# Substitutions in an antibody Fv designed against a DUF3489 protein

The target is a DUF3489 domain-containing protein from Terricaulis silvestris.

Target sequence: MAKQTAKQRKTPPKSPSSKLDQIVTALRARKGATIGQLVTLTGWQAHSVRGAMSGALKKQRGFTITSTKSGSERVYKIEGAR

Starting Fv, numbered sequentially along each chain: VH: QVQLQESGPGLVAPSQSLSITCTVSGFSLTDYYINWVRQPPGKGLEWLGMINSSGKTDYNSALKSRLSISKDNSKSQVFLKMNSLHTDDTARYYCARETQLATAYWGQGTTLTVSS VL: DIVLTQSPASLSASVGETVTITCRASGNILFFLAWYQQKQGKSPQLLVYSASQLADGVPSRFSGSGSGTQYSLKINSLQPEDFGSYYCQHDLYYPLTFGGGTKLEIK

Folding the sequences together gives this model.
Amino acid sequence: MAKQTAKQRKTPPKSPSSKLDQIVTALRARKGATIGQLVTLTGWQAHSVRGAMSGALKKQRGFTITSTKSGSERVYKIEGAR
Amino acid sequence: QVQLQESGPGLVAPSQSLSITCTVSGFSLTDYYINWVRQPPGKGLEWLGMINSSGKTDYNSALKSRLSISKDNSKSQVFLKMNSLHTDDTARYYCARETQLATAYWGQGTTLTVSS
Amino acid sequence: DIVLTQSPASLSASVGETVTITCRASGNILFFLAWYQQKQGKSPQLLVYSASQLADGVPSRFSGSGSGTQYSLKINSLQPEDFGSYYCQHDLYYPLTFGGGTKLEIK
Repeated sequence: MAKQTAKQRKTPPKSPSSKLDQIVTALRARKGATIGQLVTLTGWQAHSVRGAMSGALKKQRGFTITSTKSGSERVYKIEGAR
Repeated sequence: QVQLQESGPGLVAPSQSLSITCTVSGFSLTDYYINWVRQPPGKGLEWLGMINSSGKTDYNSALKSRLSISKDNSKSQVFLKMNSLHTDDTARYYCARETQLATAYWGQGTTLTVSS
Repeated sequence: DIVLTQSPASLSASVGETVTITCRASGNILFFLAWYQQKQGKSPQLLVYSASQLADGVPSRFSGSGSGTQYSLKINSLQPEDFGSYYCQHDLYYPLTFGGGTKLEIK
């Protein structure tokens, strides 16, 4: 019952690094993103999104992430990116 | 009260150039992005380009060689120039304000007819 | 460039019905999609930004949804003032592009 076709290829399962790349894409977008939008995008909890921003993005990849308040929401962006 | 108003020549001959001015009030051009959008009669919306708060521009890929957007922050004016006009450039031209996550504001538009 | 394909191109519905308009992107735009309403002879007006956020003053009978490449605008309990054209637009990167539009006619 565990037989699989050797030639069938599926897209790789989504991984934390794939979700991390989506966060980078959203933060580089024209309008940036709120934590809530990044939570929805990744399926992660807010603390995991914030941890990825401070660790993987700021410390490891060297991004500068800024934020601005827009109404009741805080919007985050990567500085200097297109 | 945020307002944008387009003004332009109305009628231009083919091969000539267009210059449309967007005059804004109720906000500073140093804080917001301005987009230009056109709509041919009976057809859909077409994004032309934008100028951001710092003066950086980007353009519709198909029209890029003919378009130029600039602004004068102190006069609260944004300028759209288009060269080498064709009759297909006949449209209503809009300027519109973007905010980070807020409601966009649109001018009323100004009609350009390109005809001999 | 991202191409946005709207469907249907036109739609007729009665007051009180619920309708859904779709927008498909040629590449992943995450959630960077806006919806605009344009009534005949008027300027476009923002309805939805960031896929699902209602713009100020937009009635709650409007809702946006979707992510990735598939997006929808839903209008519950259609009103006579909802007649007009609807456009999606992506705003992930430049250049920005609009969908081809959907004309909504109220019977």

All structures and binding effects here are model predictions, and experiments might show something different.

## Variant 1

How would heavy A102Y with light Y93F change the binder's engagement with the target?

Prediction: Engagement strengthens, and this variant replaces the starting design as the incumbent, the best design so far.

Light Y93 only grazes target T25 and R30, whereas F93 packs against target T25, R28 and A29. Removing the hydroxyl may let the ring settle against this helix end. Heavy Y102 adds a faint touch on target K31, where alanine has no steady contact. The two contributions cannot be separated.

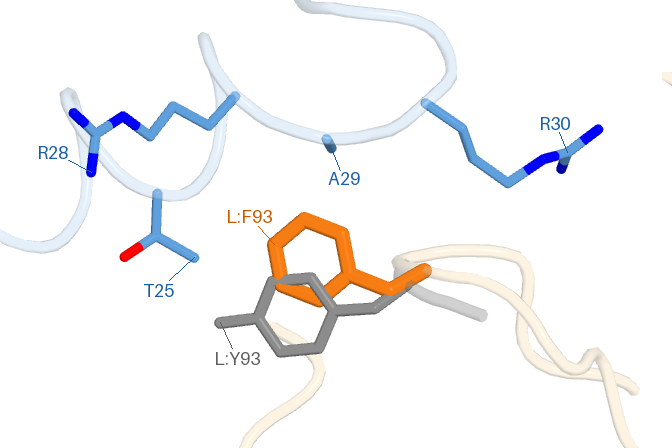
Light Y93F beside target T25, R28, A29 and R30, with the old side chain gray, the new one orange and target residues blue. Dashes in these pictures mark polar contacts in a single prediction; some don't hold up in repeat predictions, and the text doesn't count them.

## Variant 2

Would one anticipate the light N28S variant to bind less well than the incumbent?

Prediction: No, comparable binding is anticipated, and the incumbent stays.

Light N28 just brushes target Q22, and the shorter serine has no lasting contact. Heavy E98 gains a salt bridge to target K31 without evident benefit. Light position 28 seems peripheral enough to accept another small polar residue.

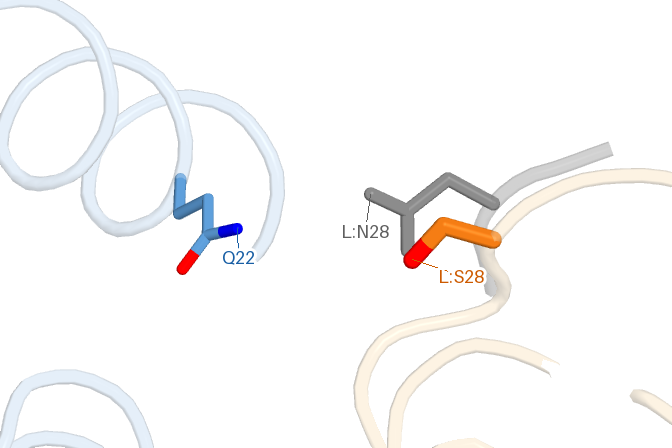
Light N28S with target Q22.

## Variant 3

Consider light F32S/D91Y. Does it raise, lower, or preserve binding?

Prediction: It lowers binding sharply, and neither substitution is kept.

In the incumbent, light F32 rests on target A26 and A29, while light D91 makes a backbone hydrogen bond to target R30 and a salt bridge to K31. The variant yields no reliable pose. Serine plausibly leaves the alanines uncovered, and tyrosine may crowd the basic loop.

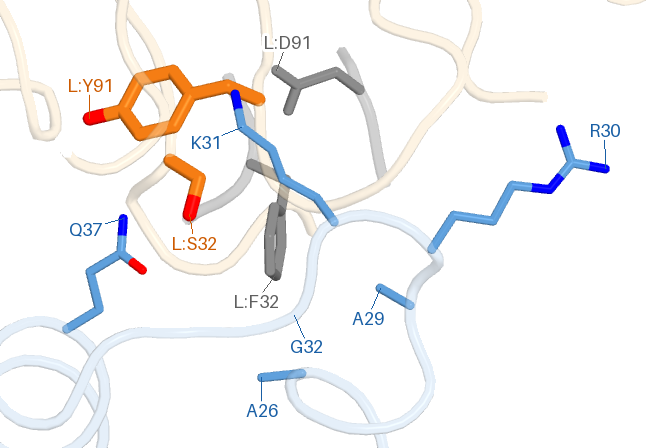
Light F32S/D91Y with target A26, A29, R30, K31, G32 and Q37.

## Variant 4

How would light L30Y/F93H change engagement with the target?

Prediction: Engagement weakens greatly, so the incumbent stands.

Light L30 fits against target Q22, T25, A26 and L41; tyrosine loses A26 from that set. Light H93 gives up the phenylalanine's packing on target T25, R28 and A29 and merely skims R30. Light L92 also loses target A29. These more polar rings appear to suit the helical surface poorly, though either could account for most of the loss.

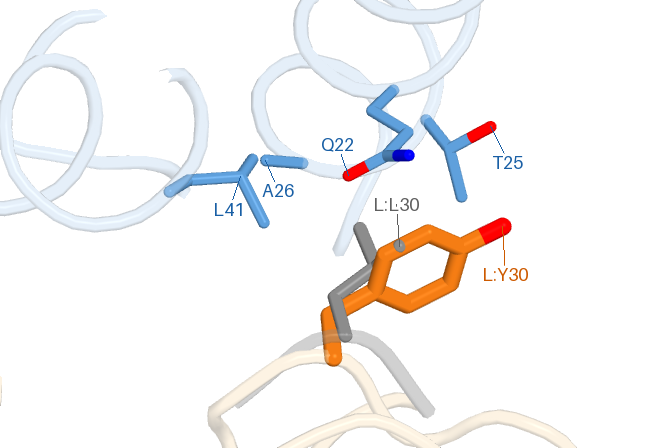
Light L30Y with target Q22, T25, A26 and L41.

## Variant 5

Would one anticipate light L30D/F93G to bind less well than the incumbent?

Prediction: Yes, much weaker binding is anticipated, and the pair is dropped.

The variant cannot be placed on the target with confidence. Aspartate brings a charge to where light L30 covers target A26 and L41, and glycine removes the ring lying on target T25, R28 and A29. Loss of nonpolar packing is the likely cost.

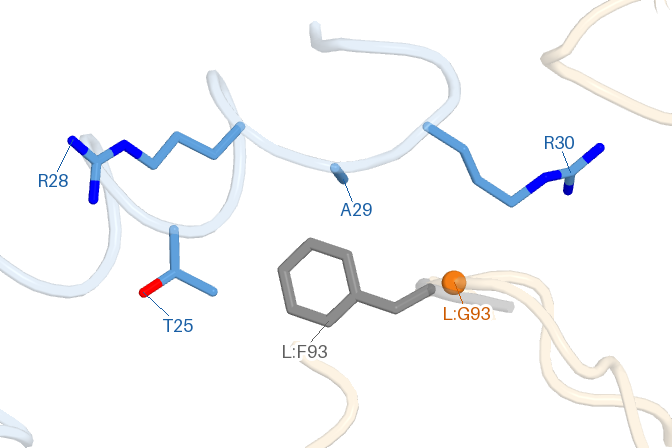
Light F93G, laid onto the incumbent's pose, with target T25, R28, A29 and R30.

## Variant 6

Consider light S50D/D91N. Does it raise, lower, or preserve binding?

Prediction: It lowers binding, leaving the incumbent in place.

Light D50 keeps serine's hydrogen bond to target Q37. Light N91 lies against target K31 but loses the salt bridge to it and the backbone hydrogen bond to target R30. Light F31, F32 and F93 lose packing on target A26, A29 and R28, respectively, while the heavy chain gains contacts with target K31, Q37 and G71. This suggests an unfavorable shift away from the helix.

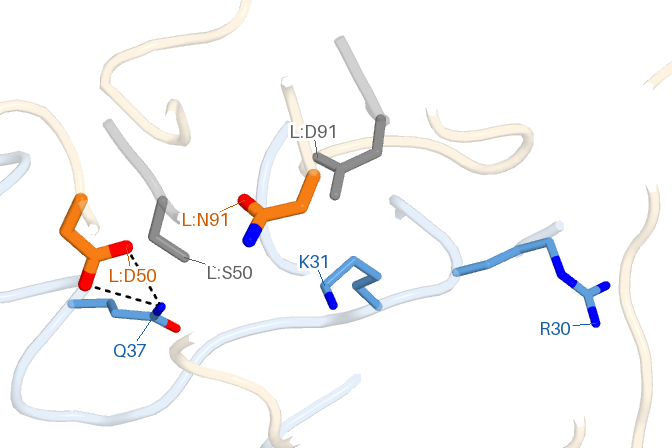
Light S50D/D91N with target R30, K31 and Q37.

## Variant 7

How would heavy Q100Y with light F32M change engagement?

Prediction: Engagement weakens, and the incumbent is retained.

Heavy Q100 hydrogen-bonds to the backbone of target K31 and contacts S70 and V75. Tyrosine loses target S70 but spreads over K31, T34, Q37 and V75, with hydrogen bonds to K31 and Q37. Light M32 still covers target A26 and A29, yet light F31 loses target A26 and Q37. The new ring may displace light F31, or flexible methionine may support it less well.

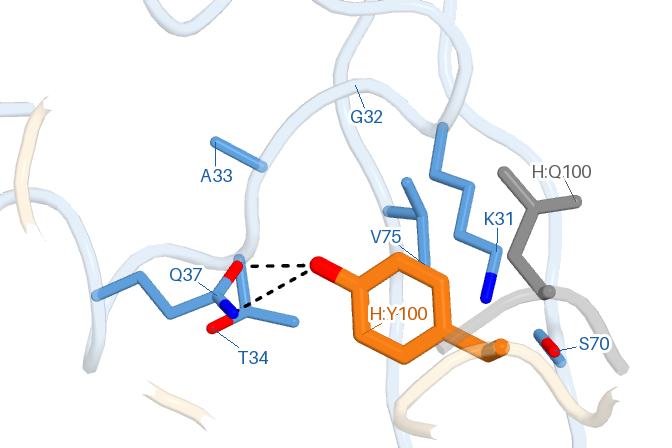
Heavy Q100Y with target K31, G32, A33, T34, Q37, S70 and V75.

## Variant 8

Would one anticipate light F32Y to bind less well than the incumbent?

Prediction: No, one would anticipate better binding, and this variant becomes the incumbent.

The ring keeps its packing against target A26 and A29, and the tyrosine adds hydrogen bonds to the backbone of target A26 and G32. Since a hydroxyl is the only chemical difference, these bonds probably explain the gain, outweighing light F31's lost contact with target A26.

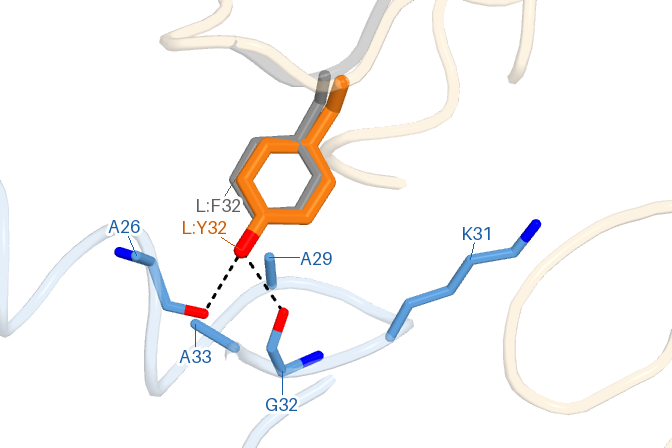
Light F32Y with target A26, A29, K31, G32 and A33.

## Variant 9

Consider light Y32G/D91Q. Does it raise, lower, or preserve binding?

Prediction: It lowers binding severely, so the incumbent carries on.

No dependable pose emerges. Glycine removes both the ring and the hydroxyl with which light Y32 holds target A26, A29 and G32. Glutamine at light 91 puts a longer, neutral side chain beside target K31. A cavity at one site and poor fit at the other could both contribute.

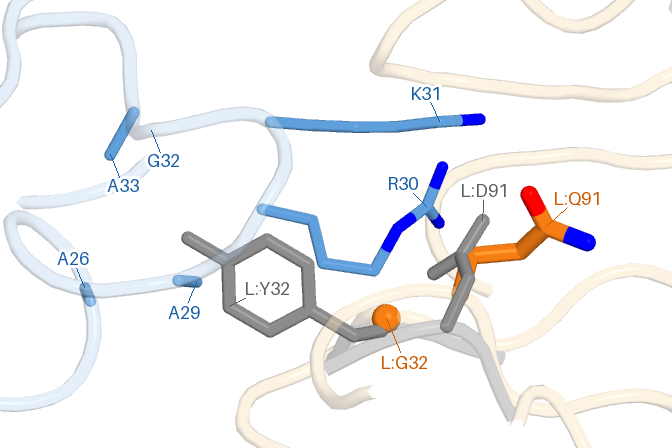
Light Y32G/D91Q, laid onto the incumbent's pose, with target A26, A29, R30, K31, G32 and A33.

## Variant 10

How would heavy T99Y with light L30N change engagement?

Prediction: Engagement weakens greatly, and both substitutions are discarded.

Heavy T99 only grazes target K31, while light L30 packs against target Q22, T25, A26 and L41. The variant's pose is too uncertain to assign new contacts. Polar asparagine is probably a poor substitute for leucine on that patch, although the bulky tyrosine might also disturb the heavy CDR3 loop.

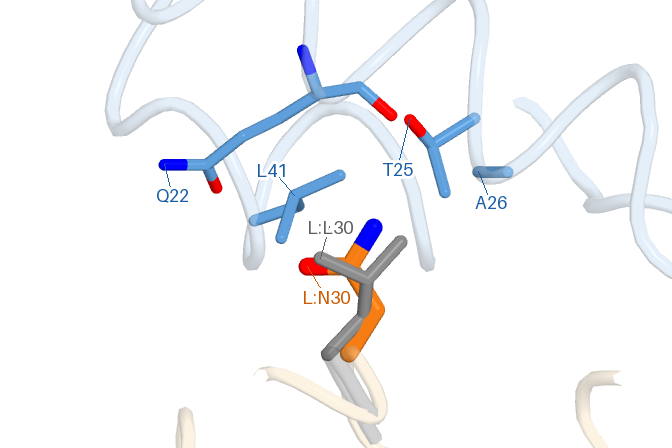
Light L30N, laid onto the incumbent's pose, with target Q22, T25, A26 and L41.

## Variant 11

Would one anticipate light D91Y alone to bind less well than the incumbent?

Prediction: Yes, far weaker binding is anticipated, and the aspartate stays.

Tyrosine preserves the backbone hydrogen bond to target R30 and the packing against K31, but cannot form the salt bridge. Heavy Q100 also loses its hydrogen bond to the target K31 backbone. That knock-on effect suggests that the ring's bulk disturbs the fit, so lost charge need not be the main cause.

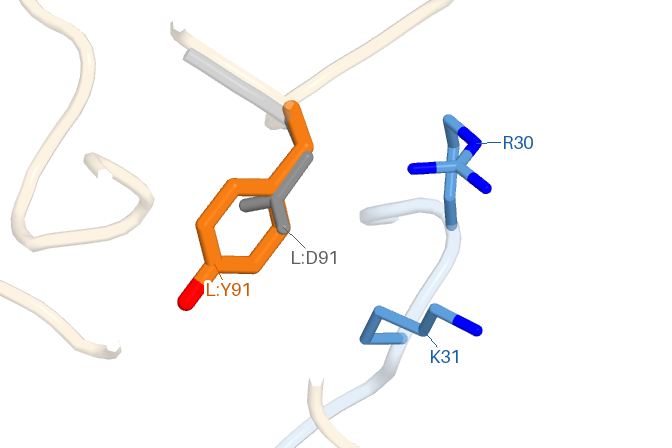
Light D91Y with target R30 and K31.

## Variant 12

Consider heavy L101K with light L92I. Does the pair raise, lower, or preserve binding?

Prediction: It raises binding, and both substitutions enter the incumbent.

Heavy L101 makes a backbone hydrogen bond to target K31; lysine instead forms a salt bridge with target E73. Light I92 keeps the backbone-to-backbone hydrogen bond with target R30 but lacks leucine's packing on A29, and light S50 loses its hydrogen bond to target Q37. The new charge pair is a plausible source of the gain, though it is not tested alone.

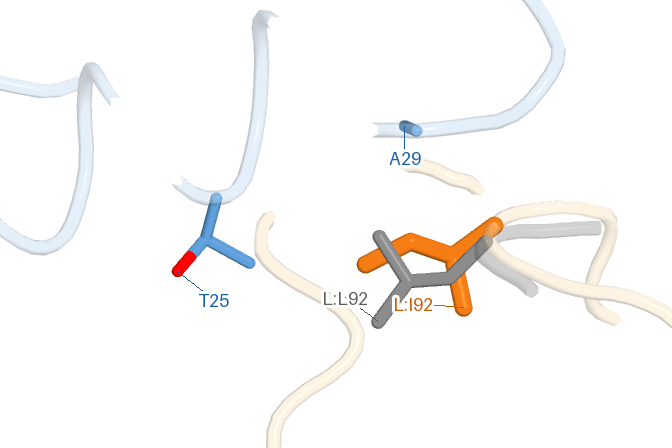
Light L92I with target T25 and A29.

## Variant 13

How would light S50R/Y94D change engagement?

Prediction: Engagement weakens, and the incumbent holds.

Light R50 packs against target Q37, which serine hardly reaches. Light D94 trades tyrosine's hydrogen bond and packing on target R30 for a salt bridge, and heavy N35 gains a hydrogen bond to that arginine. However, heavy K101 loses its bridge to target E73, and light D91 its backbone bond to target R30. The new contacts apparently fail to repay these losses.

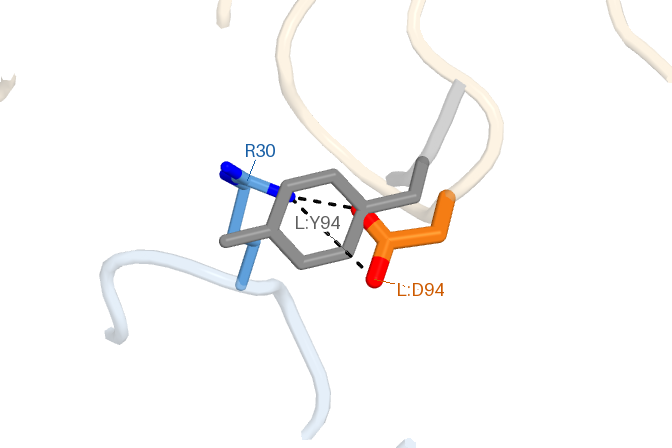
Light Y94D with target R30.

## Variant 14

Would one anticipate heavy E98R to bind less well than the incumbent?

Prediction: Yes, much weaker binding is anticipated, so the glutamate is kept.

Heavy E98 forms salt bridges with both target R30 and K31. With arginine there, no convincing pose is found. Placing a long, positive side chain beside two basic residues most likely turns attraction into repulsion.

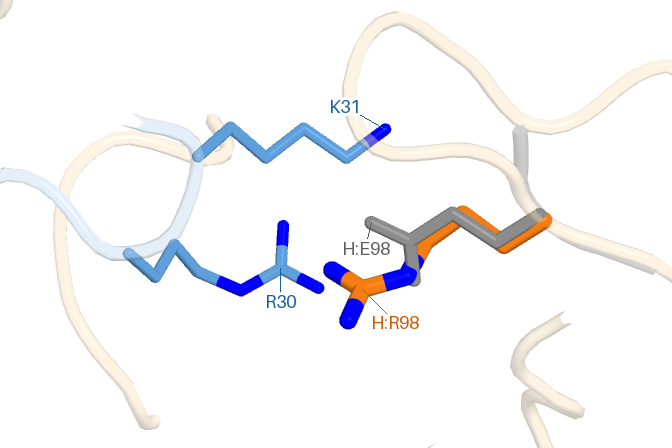
Heavy E98R, laid onto the incumbent's pose, with target R30 and K31.

## Variant 15

Consider light N28D/I92T. Does it raise, lower, or preserve binding?

Prediction: It lowers binding steeply, and the incumbent remains.

Light D28 loses asparagine's marginal touch on target Q22. Light T92 retains the backbone pairing with target R30, although neighboring light D91 loses its own backbone bond to that residue. These modest contact changes do not explain so large a drop.

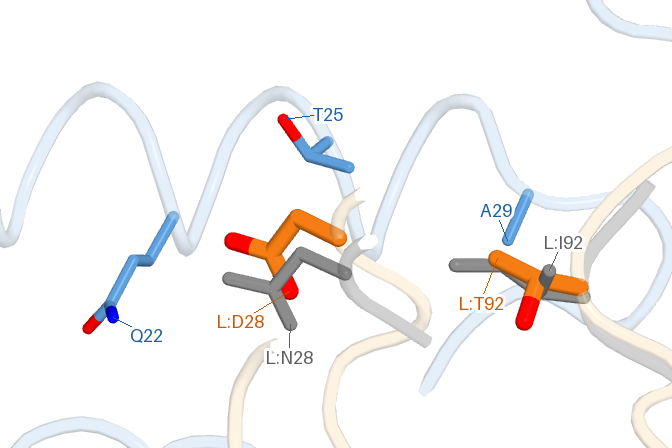
Light N28D/I92T with target Q22, T25 and A29.

## Variant 16

How would light Y32E/S50D change engagement?

Prediction: Engagement weakens greatly, and the variant is set aside.

Light E32 gains a salt bridge to target K31 but gives up tyrosine's hold on target A26, A29 and G32. Light position 50 shifts from brushing target Q37 to brushing K31. Light I92 picks up target A29, while heavy Q100 loses its bond to target K31 and packing on V75, and heavy K101 its bridge to target E73. The added acids may draw the target's lysine out of a better arrangement.

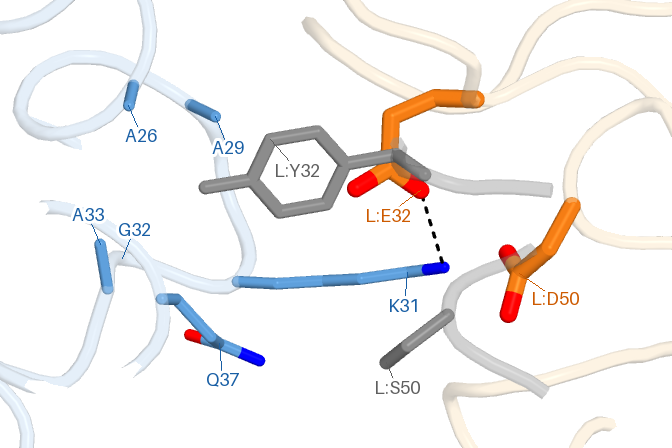
Light Y32E/S50D with target A26, A29, K31, G32, A33 and Q37.

## Variant 17

Would one anticipate heavy Y33S/E98N to bind less well than the incumbent?

Prediction: Yes, weaker binding is anticipated, and neither substitution is adopted.

Heavy S33 loses only a glancing contact with target R30. Heavy N98 forfeits the salt bridges to target R30 and K31 and scarcely reaches the arginine. Heavy Q100 loses its bond to target K31 and packing on V75, and light L96 comes off target R30. The missing charge is the likelier cause, though the pair does not isolate it.

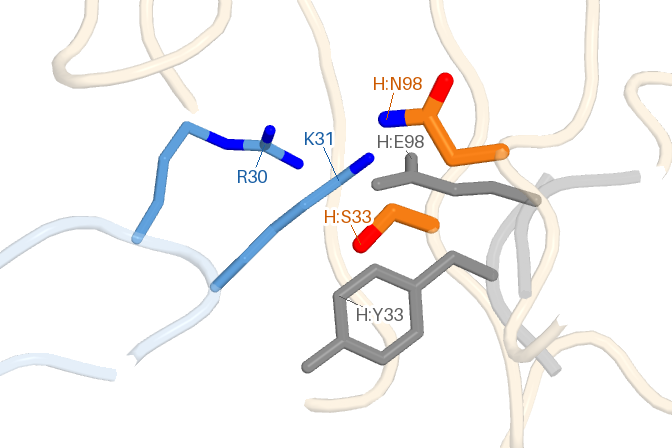
Heavy Y33S/E98N with target R30 and K31.

## Variant 18

Consider light D91S/Y94N. Does it raise, lower, or preserve binding?

Prediction: It roughly preserves binding, and the incumbent is unchanged.

Light S91 only skims target R30 and K31, losing aspartate's salt bridges to both and its backbone bond to R30. Light N94 hydrogen-bonds to target R30 without tyrosine's packing. Heavy Q100 gains hydrogen bonds to target Q37 and the G32 backbone, which may compensate. The charge at light 91 thus appears dispensable, at least in this combination.

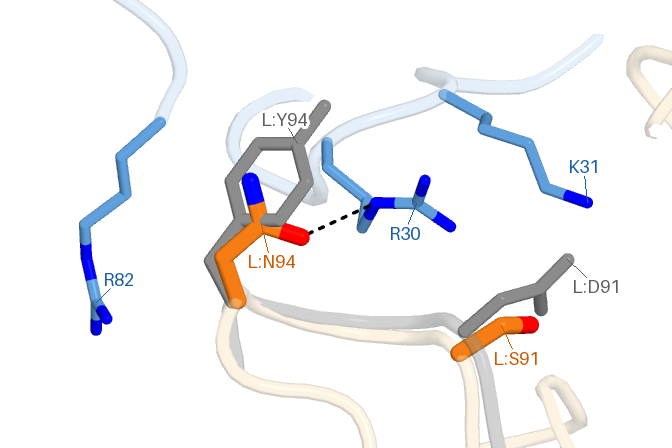
Light D91S/Y94N with target R30, K31 and R82.

## The final design

The overall best is variant 12, carrying heavy L101K/A102Y and light F32Y/L92I/Y93F. It is predicted to bind far better than the starting design, and its interface is modelled with confidence.

Final sequence: VH: QVQLQESGPGLVAPSQSLSITCTVSGFSLTDYYINWVRQPPGKGLEWLGMINSSGKTDYNSALKSRLSISKDNSKSQVFLKMNSLHTDDTARYYCARETQKYTAYWGQGTTLTVSS VL: DIVLTQSPASLSASVGETVTITCRASGNILFYLAWYQQKQGKSPQLLVYSASQLADGVPSRFSGSGSGTQYSLKINSLQPEDFGSYYCQHDIFYPLTFGGGTKLEIK

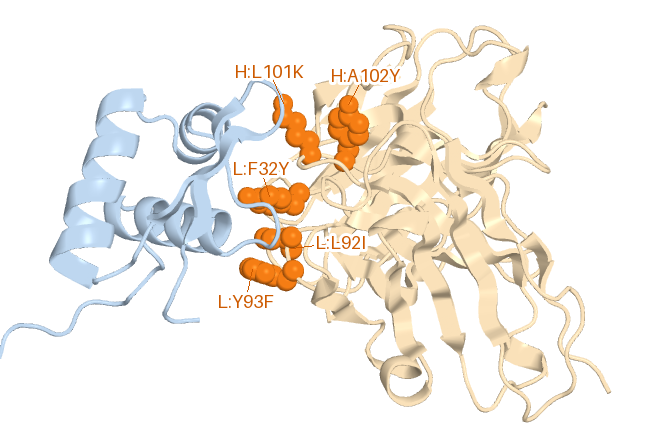
The whole final complex, with the target pale blue, the binder pale orange and side chains that differ from the start as orange spheres.

## What does this target want from a binder?

The predictions favor a binder that surrounds target R30 and K31. An acid at heavy 98 is their best-supported partner, while light Y94 and L96 pack against the arginine and the light I92 backbone pairs with it. Light 91 seems to need a small side chain: aspartate serves, as does serine alongside light Y94N. Glutamine at heavy 100 bonds to the target loop's backbone, and lysine at heavy 101, favored together with light L92I, reaches target E73.

On the target's helical surface, the predictions favor nonpolar packing from leucine at light 30 and phenylalanine at light 93, though that evidence comes from paired substitutions. The clearest single gain is tyrosine at light 32, which covers target A26 and A29 while hydrogen-bonding to the target backbone.

They disfavor a positive charge at heavy 98, a bulky ring at light 91, and combinations that remove the ring at light 32 or make light 30, 92 or 93 more polar. A new salt bridge is not expected to help when it costs established packing and hydrogen bonds.